Designing a minibinder against a Rhodobacterales TOBE domain protein

A phenylalanine near the start of the target's chain marks this binding site, an oily patch of strands bordered by charged loops. The target is a TOBE domain-containing protein from Rhodobacterales, possibly just one domain of it, and the binder is a helical protein of 71 residues. All structures and outcomes here are computed predictions, plausible but unverified by experiment.

Target sequence: MNFLSVTKTADRLMFGDGQSVAASGKLAELPNGNYMAGFRPNHLEIAKHSPDALEFTATLSVTEITGSETFVHLDHHGERWVGLIHGVHSLDIGKPITVHLDPSHVYIFGEDGRLFAPASYALAA

Starting binder: SRKEIEELARKIEELIKTQPPEMRVQLKRMLRQVKSPIGIGPVKARLFRNVVERIRKGDKEMTPEALELAL

Predicted complex (target, then binder):
Amino acid sequence: MNFLSVTKTADRLMFGDGQSVAASGKLAELPNGNYMAGFRPNHLEIAKHSPDALEFTATLSVTEITGSETFVHLDHHGERWVGLIHGVHSLDIGKPITVHLDPSHVYIFGEDGRLFAPASYALAA
Amino acid sequence: SRKEIEELARKIEELIKTQPPEMRVQLKRMLRQVKSPIGIGPVKARLFRNVVERIRKGDKEMTPEALELAL
């Protein structure tokens, strides 16, 4: 699982880069403060499939092409991410790459590692 | 830091010696990530440290399934 820091402020989850999503359902009741967002490698995409997709810029460190799929190893502000991308891509190692994440695929963890929300229902707009 | 990552690895190794089979499987998977040459970032490292502490304290909510989800 990939991780990044997020902050609960009022009824929003803030990603630290100006992006935010509505905190709905169980997440709306969370105390304001710091949390961790988690997501699976297969939910990180190069293409934007939804207008609500989160967008991140990360530095590409390694690529592995296996048949019709490409594994990418990314650095996002010192955090290690892995993406499993559909298709075969020729990407430049050491260069920035833009990736997308549907908020419905995000898990929210407390600082103690407690899971507060499963992916698909907690971050729906 | 490298020292904090090495300390985390030692704590996981200690837990593996005392935990039931199902938890040992997941702790070994966590240990592989911690010892990976690529490494883990600071957010994941903080999560893993806190999860290890919960297991050490006997937190019943920290099940093998919950740990598998975070891995």

The binder's third helix lies across the target's Phe3 and Met36, while its fourth helix meets the target's Tyr107 and Leu115. Each trial makes substitutions in the current lead, which at first is the starting binder.

1. How does Ile40Gln + Leu71Tyr fare against the target compared with the current lead? Loop residue Ile40 grazes the target's Arg80, and the terminal Leu71 forms a backbone-to-backbone hydrogen bond with the target's Met1. The variant is predicted to fare far worse and is dropped. Gln40 finds no stable partner, and Tyr71 only brushes Met1. Losing the bond that ties down the binder's tail may contribute.

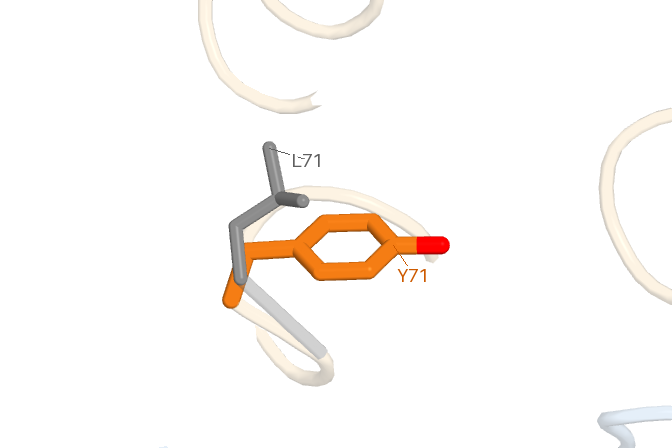
Leu71Tyr is shown with no target residue near enough to draw; in the close-ups, old side chains are gray, new ones orange and target residues blue. In every panel, a dashed line is a polar contact in that particular model; the text goes by what most predictions agree on, which may be fewer bonds.

2. Gly41Asn + Ala70Pro: keep or toss? Gly41, in the loop before helix 3, skims the target's Gly78, Glu79 and Arg80, while Ala70 in helix 4 skims its Met1, Phe3 and Phe109. Toss, as predicted binding is far worse. Asn41 hydrogen-bonds to the backbone of the target's Phe3 and Arg80, but the binder loses Val43's backbone bond to Glu79 and Glu61's salt bridge to Arg114. Replacing a flexible glycine or putting proline in a helix could each distort the fit.

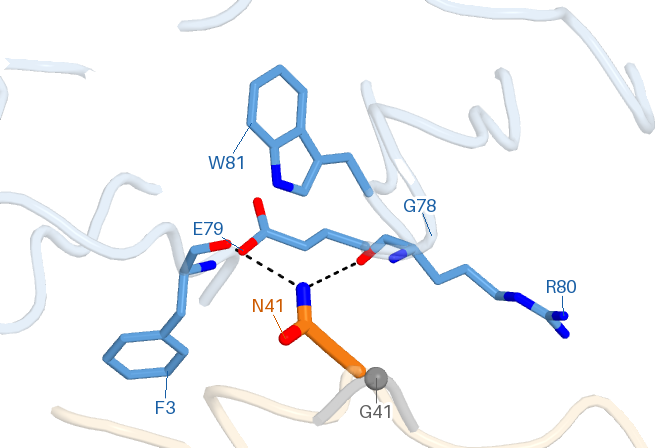
Gly41Asn is shown with the target's Phe3, Gly78, Glu79, Arg80 and Trp81.

3. Would Pro42His + Leu47Phe strengthen the binder's grip? Both sit in helix 3, where Pro42 lightly meets the target's Gly78 and Glu79, and Leu47 rests against its Phe3, Met36 and Gly113. No, the modelled grip weakens, and the lead stays. His42 gains a backbone bond to Glu79, and Phe47 adds the target's Phe109 to leucine's partners. These gains do not explain the decline, though proline may help shape the start of the helix.

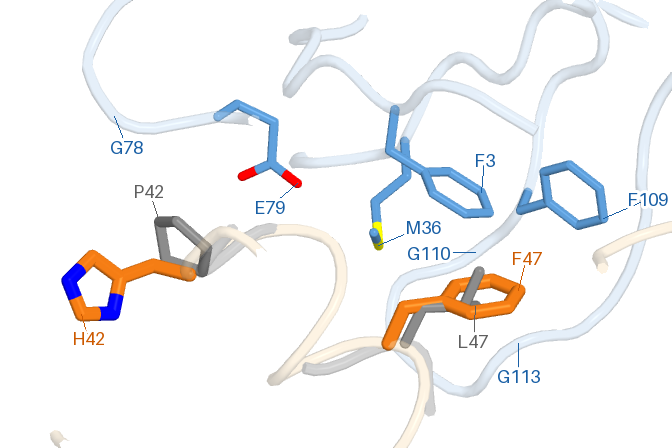
Leu47Phe and Pro42His are shown with the target's Phe3, Met36, Gly78, Glu79, Phe109, Gly110 and Gly113.

4. Does Arg54Lys + Leu71Ile bind more tightly than the current lead? Arg54 in helix 3 leans on the target's Asp112, and Leu71 holds the backbone of its Met1. No, it is predicted to bind less tightly and is set aside. Lys54 forms a salt bridge with Asp112, but Ile71 loses the Met1 bond. An exposed charge pair may be too little compensation for a loosened tail.

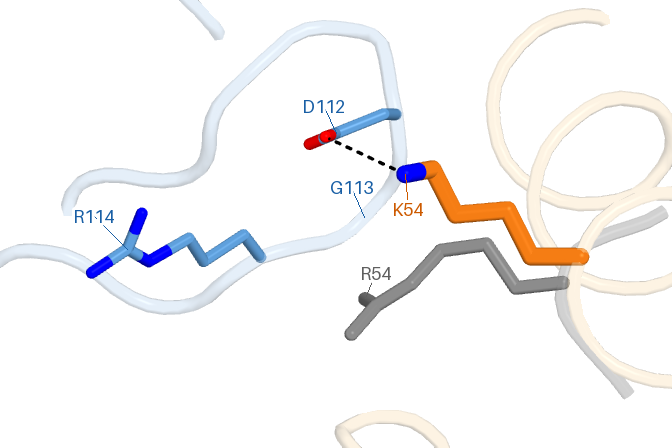
Arg54Lys is shown with the target's Asp112, Gly113 and Arg114.

5. How would binding shift with Val43Leu + Leu47Arg? Val43 in helix 3 nestles among the target's Phe3, Leu4, Met36 and Glu79, with a backbone bond to the last, and Leu47 covers Phe3, Met36 and Gly113. Predicted binding weakens sharply, so neither is kept. Leu43 retains valine's contacts, while Arg47 reaches the target's Phe109 and bonds to the Gly113 backbone. Burying a charge among oily side chains is a likely cost, although the larger Leu43 may also crowd the site.

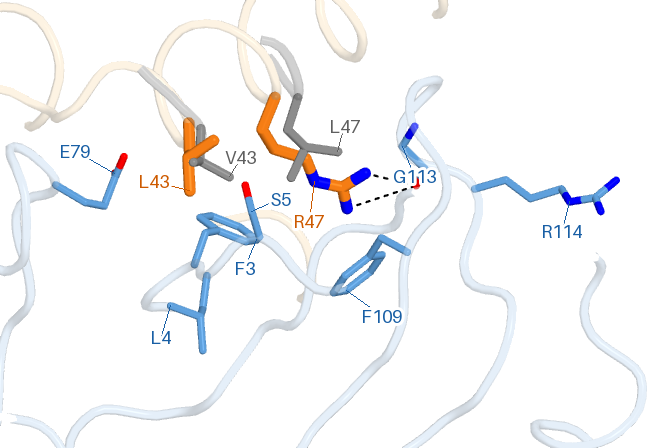
Val43Leu and Leu47Arg are shown with the target's Phe3, Leu4, Ser5, Glu79, Phe109, Gly113 and Arg114.

6. Does Ile38Ser + Leu69Ala make the binder bind better? Loop residue Ile38 lies against the target's Arg80, and Leu69 in helix 4 touches its Tyr107 and Leu115 and makes a backbone bond to Arg40. No, predicted binding stays about the same, and the lead is unchanged. Ala69 keeps only glancing contacts, while Ser38 makes a backbone bond to Arg80 and the binder's Arg46 pairs with the target's Glu111. Either the old side chains add little or the new bonds offset their loss.

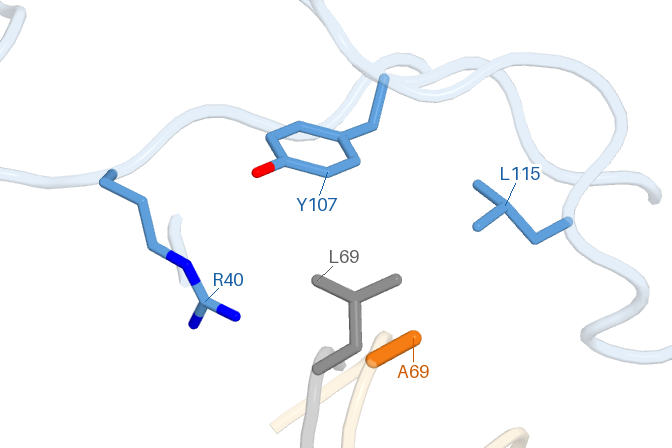
Leu69Ala is shown with the target's Arg40, Tyr107 and Leu115.

7. How does Gly41Thr + Glu68Asn compare with the current lead? Gly41 skims the target's Gly78 to Arg80, and Glu68 in helix 4 grazes its Arg40. It fares far worse in the prediction and is discarded. The model cannot place this binder reliably, so there are no contacts to interpret. Together with trial 2, this suggests that the loop needs glycine's small size or flexibility at 41.

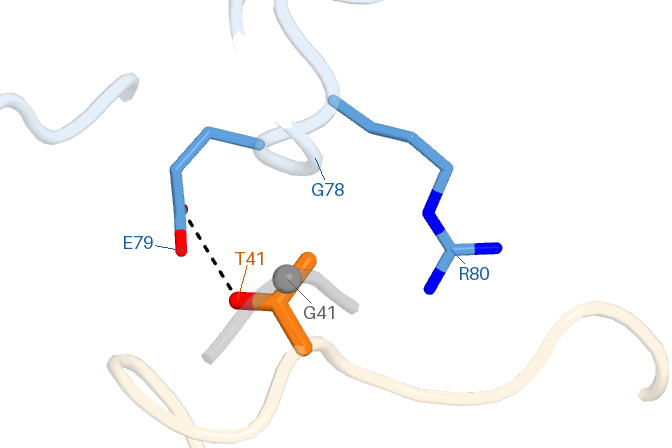
Gly41Thr is shown with the target's Gly78, Glu79 and Arg80.

8. Leu47Tyr + Glu61Ser: keep or toss? Leu47 sits on the target's Phe3, Met36 and Gly113, and loop residue Glu61 forms a salt bridge with its Arg114. Toss, since computed binding worsens. Tyr47 extends to the target's Phe109, but Ser61 has no lasting contact, and the binder's Leu71 lets go of Met1. Those lost links could explain the result without any fault in the aromatic ring.

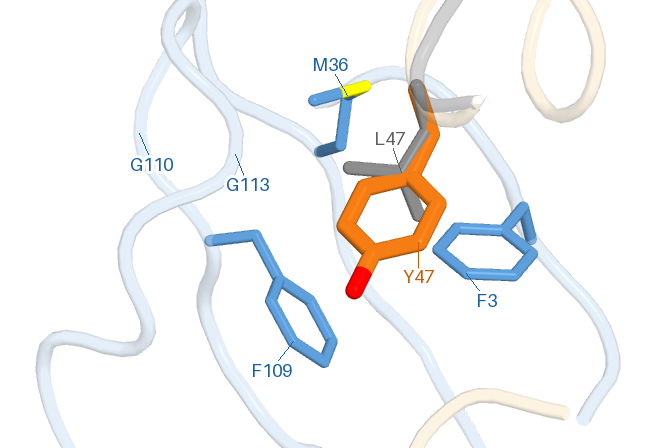
Leu47Tyr is shown with the target's Phe3, Met36, Phe109, Gly110 and Gly113.

9. Would Asn50Phe + Leu71Tyr tighten the hold on the target? Asn50 in helix 3 meets the target's Glu111 and Asp112 and hydrogen-bonds to the Glu111 backbone, while Leu71 bonds to its Met1. No, the predicted hold is far weaker, and the lead stands. Phe50 stays beside the acidic pair without the hydrogen bond, probably a poor setting for an oily ring. Tyr71 trades Met1 for contact with the target's Phe109 and a bond to the Gly113 backbone.

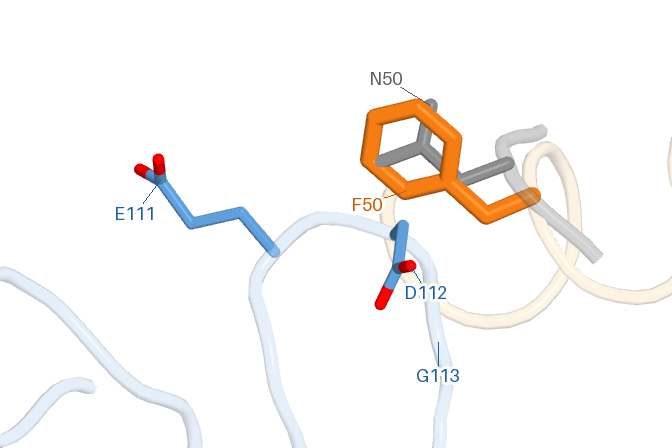
Asn50Phe is shown with the target's Glu111, Asp112 and Gly113.

10. Does Ile38Val + Leu69Val bind more tightly than the current lead? Ile38 touches the target's Arg80, and Leu69 its Arg40, Tyr107 and Leu115. No, it is expected to bind about as tightly and is not adopted. Val38 makes a backbone bond to Arg80, and Val69 keeps Arg40 and Tyr107 but gives up Leu115. As in trial 6, trimming both side chains seems tolerable.

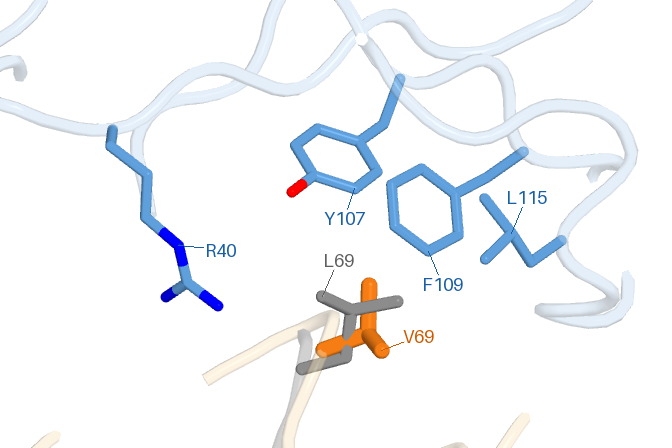
Leu69Val is shown with the target's Arg40, Tyr107, Phe109 and Leu115.

11. What would happen to binding with Leu47Lys + Ala70Leu? Leu47 covers the target's Phe3, Met36 and Gly113, while Ala70 hardly reaches its Met1, Phe3 and Phe109. Binding is predicted to weaken greatly, so the pair is dropped. Leu70 settles against Phe109, and Lys47 lies on Phe3, Met36 and Phe109. As with arginine, a charge in this oily hollow is the likelier problem.

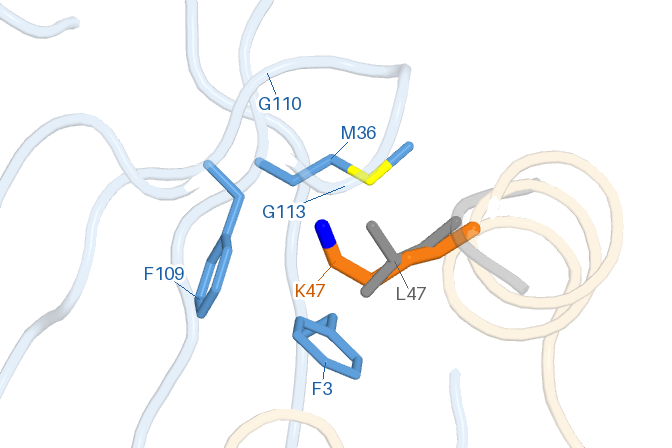
Leu47Lys is shown with the target's Phe3, Met36, Phe109, Gly110 and Gly113.

12. Does Pro42Ile + Leu69Tyr improve binding? Pro42 brushes the target's Gly78 and Glu79, and Leu69 meets its Tyr107 and Leu115 and bonds to Arg40. No, modelled binding is far worse, and the lead remains. Ile42 gains a backbone bond to Glu79, and Tyr69 adds the target's Phe109 but loses Arg40. The binder's Glu61 also parts from the target's Arg114. Either the bulky ring or the missing proline may shift the binder's seating.

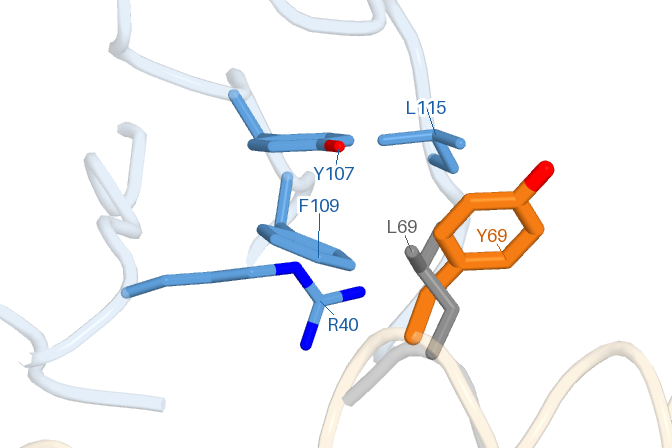
Leu69Tyr is shown with the target's Arg40, Tyr107, Phe109 and Leu115.

13. How does Leu47Asp + Leu69Arg fare beside the current lead? Leu47 rests on the target's Phe3, Met36 and Gly113, and Leu69 on its Tyr107 and Leu115, with a bond to Arg40. The prediction is far worse, and the variant is discarded. No dependable bound arrangement emerges. Both substitutions put charges where hydrophobic side chains sat, and shielding those charges from water is probably costly.

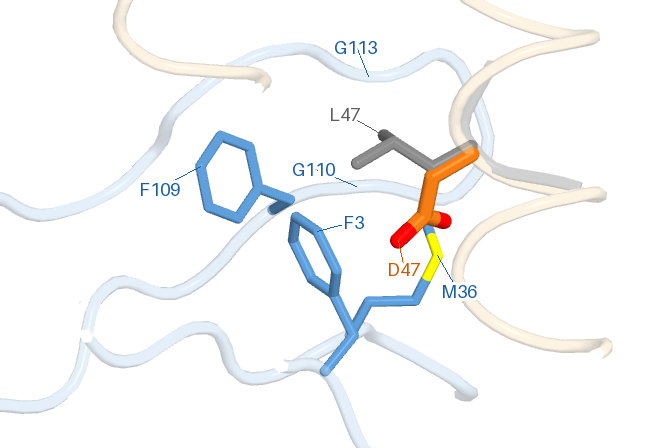
Leu47Asp is shown, with the variant laid onto the earlier design's pose, beside the target's Phe3, Met36, Phe109, Gly110 and Gly113.

14. Ile38Phe + Val43Thr: keep or toss? Ile38 leans on the target's Arg80, and Val43 sits among its Phe3, Leu4, Met36 and Glu79. Keep, because predicted binding improves, making this the current lead. Phe38 reaches new target surface at Val62 and His73 and makes a backbone bond to Arg80. Thr43, similar to valine in shape, keeps most of its contacts and adds hydrogen bonds to the target's Ser5 and Glu79. The binder's Arg46 also pairs with the target's Glu111. The ring's reach and the hydroxyl's bonds may both help, but their shares cannot be separated.

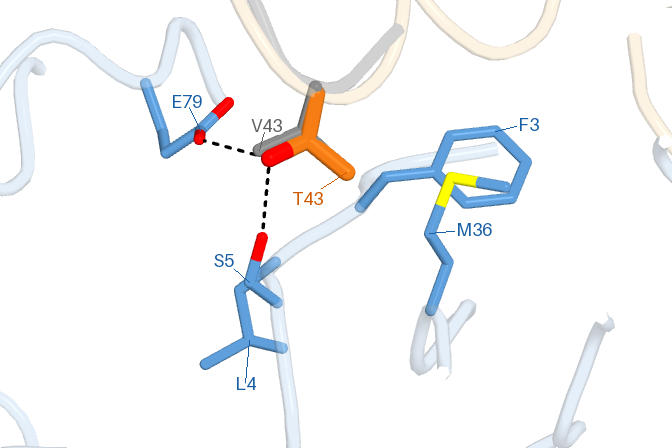
Val43Thr is shown with the target's Phe3, Leu4, Ser5, Met36 and Glu79.

15. Would Phe38Thr + Pro42Glu strengthen the grip? In the new lead, Phe38 lies on the target's Val62 and His73 and bonds to Arg80, while Pro42 rests against its Glu79. No, the computed grip is far weaker, so both are rejected. Thr38 keeps only the backbone bond, Glu42 makes just faint contact, and the binder's Thr43 slips off the target's Phe3. Losing the ring, losing the proline and placing an acid near Glu79 could all contribute.

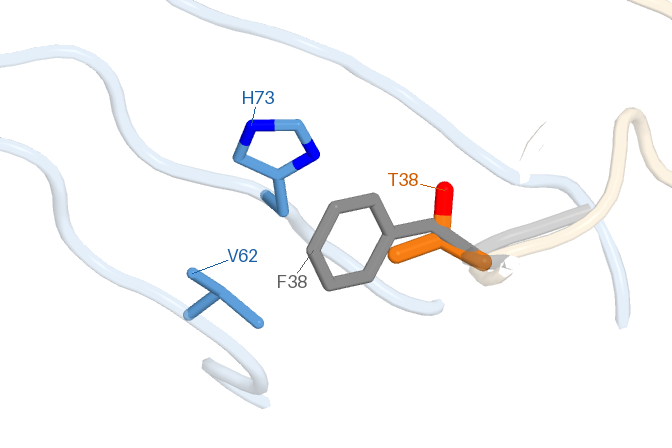
Phe38Thr is shown with the target's Val62 and His73.

16. Does Leu47Phe + Ala70Leu bind more tightly than the current lead? Leu47 now touches the target's Phe3 and Met36, and Ala70 skims its Met1, Phe3 and Phe109. Yes, it is predicted to bind more tightly and takes the lead. Phe47 spans the target's Phe3, Met36, Phe109, Glu111 and Gly113, and Leu70 joins it on Phe109. The binder's Phe48 and Met62 gain contact with the target's Phe3 and Gly113 respectively, while Thr43 leaves Phe3, Leu4 and Ser5 and settles against Glu79. Fuller hydrophobic packing is the likely benefit. Each substitution appeared earlier in a losing pair, so a poor pair need not mean that both members are unsuitable.

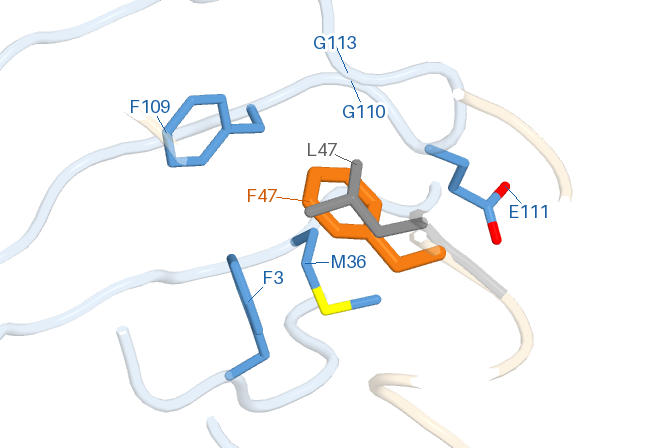
Leu47Phe is shown with the target's Phe3, Met36, Phe109, Gly110, Glu111 and Gly113.

The best design overall carries Ile38Phe + Val43Thr + Leu47Phe + Ala70Leu. It is predicted to bind far better than the starting binder, and its interface is modelled with confidence.

Final binder: SRKEIEELARKIEELIKTQPPEMRVQLKRMLRQVKSPFGIGPTKARFFRNVVERIRKGDKEMTPEALELLL

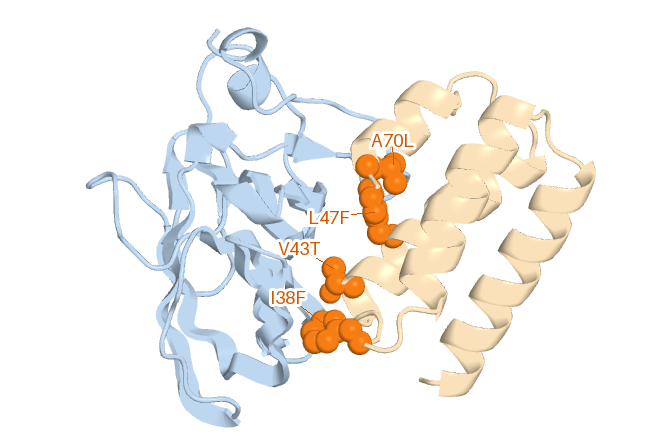
The whole final complex is shown with the target pale blue, the binder pale orange and the side chains that differ from the start as orange spheres.

What does this target want from a binder? The predictions favor hydrophobic cover over its Phe3, Met36 and Phe109, supplied by the binder's Phe47 with Phe48 and Leu70 alongside. They also favor an aromatic ring at binder position 38, reaching the target's Val62 and His73, and a compact threonine at 43 that hydrogen-bonds to its Glu79. Around this center, the best design keeps polar links from its Asn50 and Arg54 to the target's Glu111 and Asp112 backbone, from Glu61 to the target's Arg114, and from Lys44 and Leu71 to the target's Met1 backbone. Binder position 69 appears to accept small or medium aliphatic side chains.

The predictions argue against a charge at binder position 47, tyrosine or arginine at 69, an oily ring at 50, and replacing Gly41, Pro42 or Leu71. Since every substitution was tried with a partner, these preferences are inferences, firmest where several different pairs agree.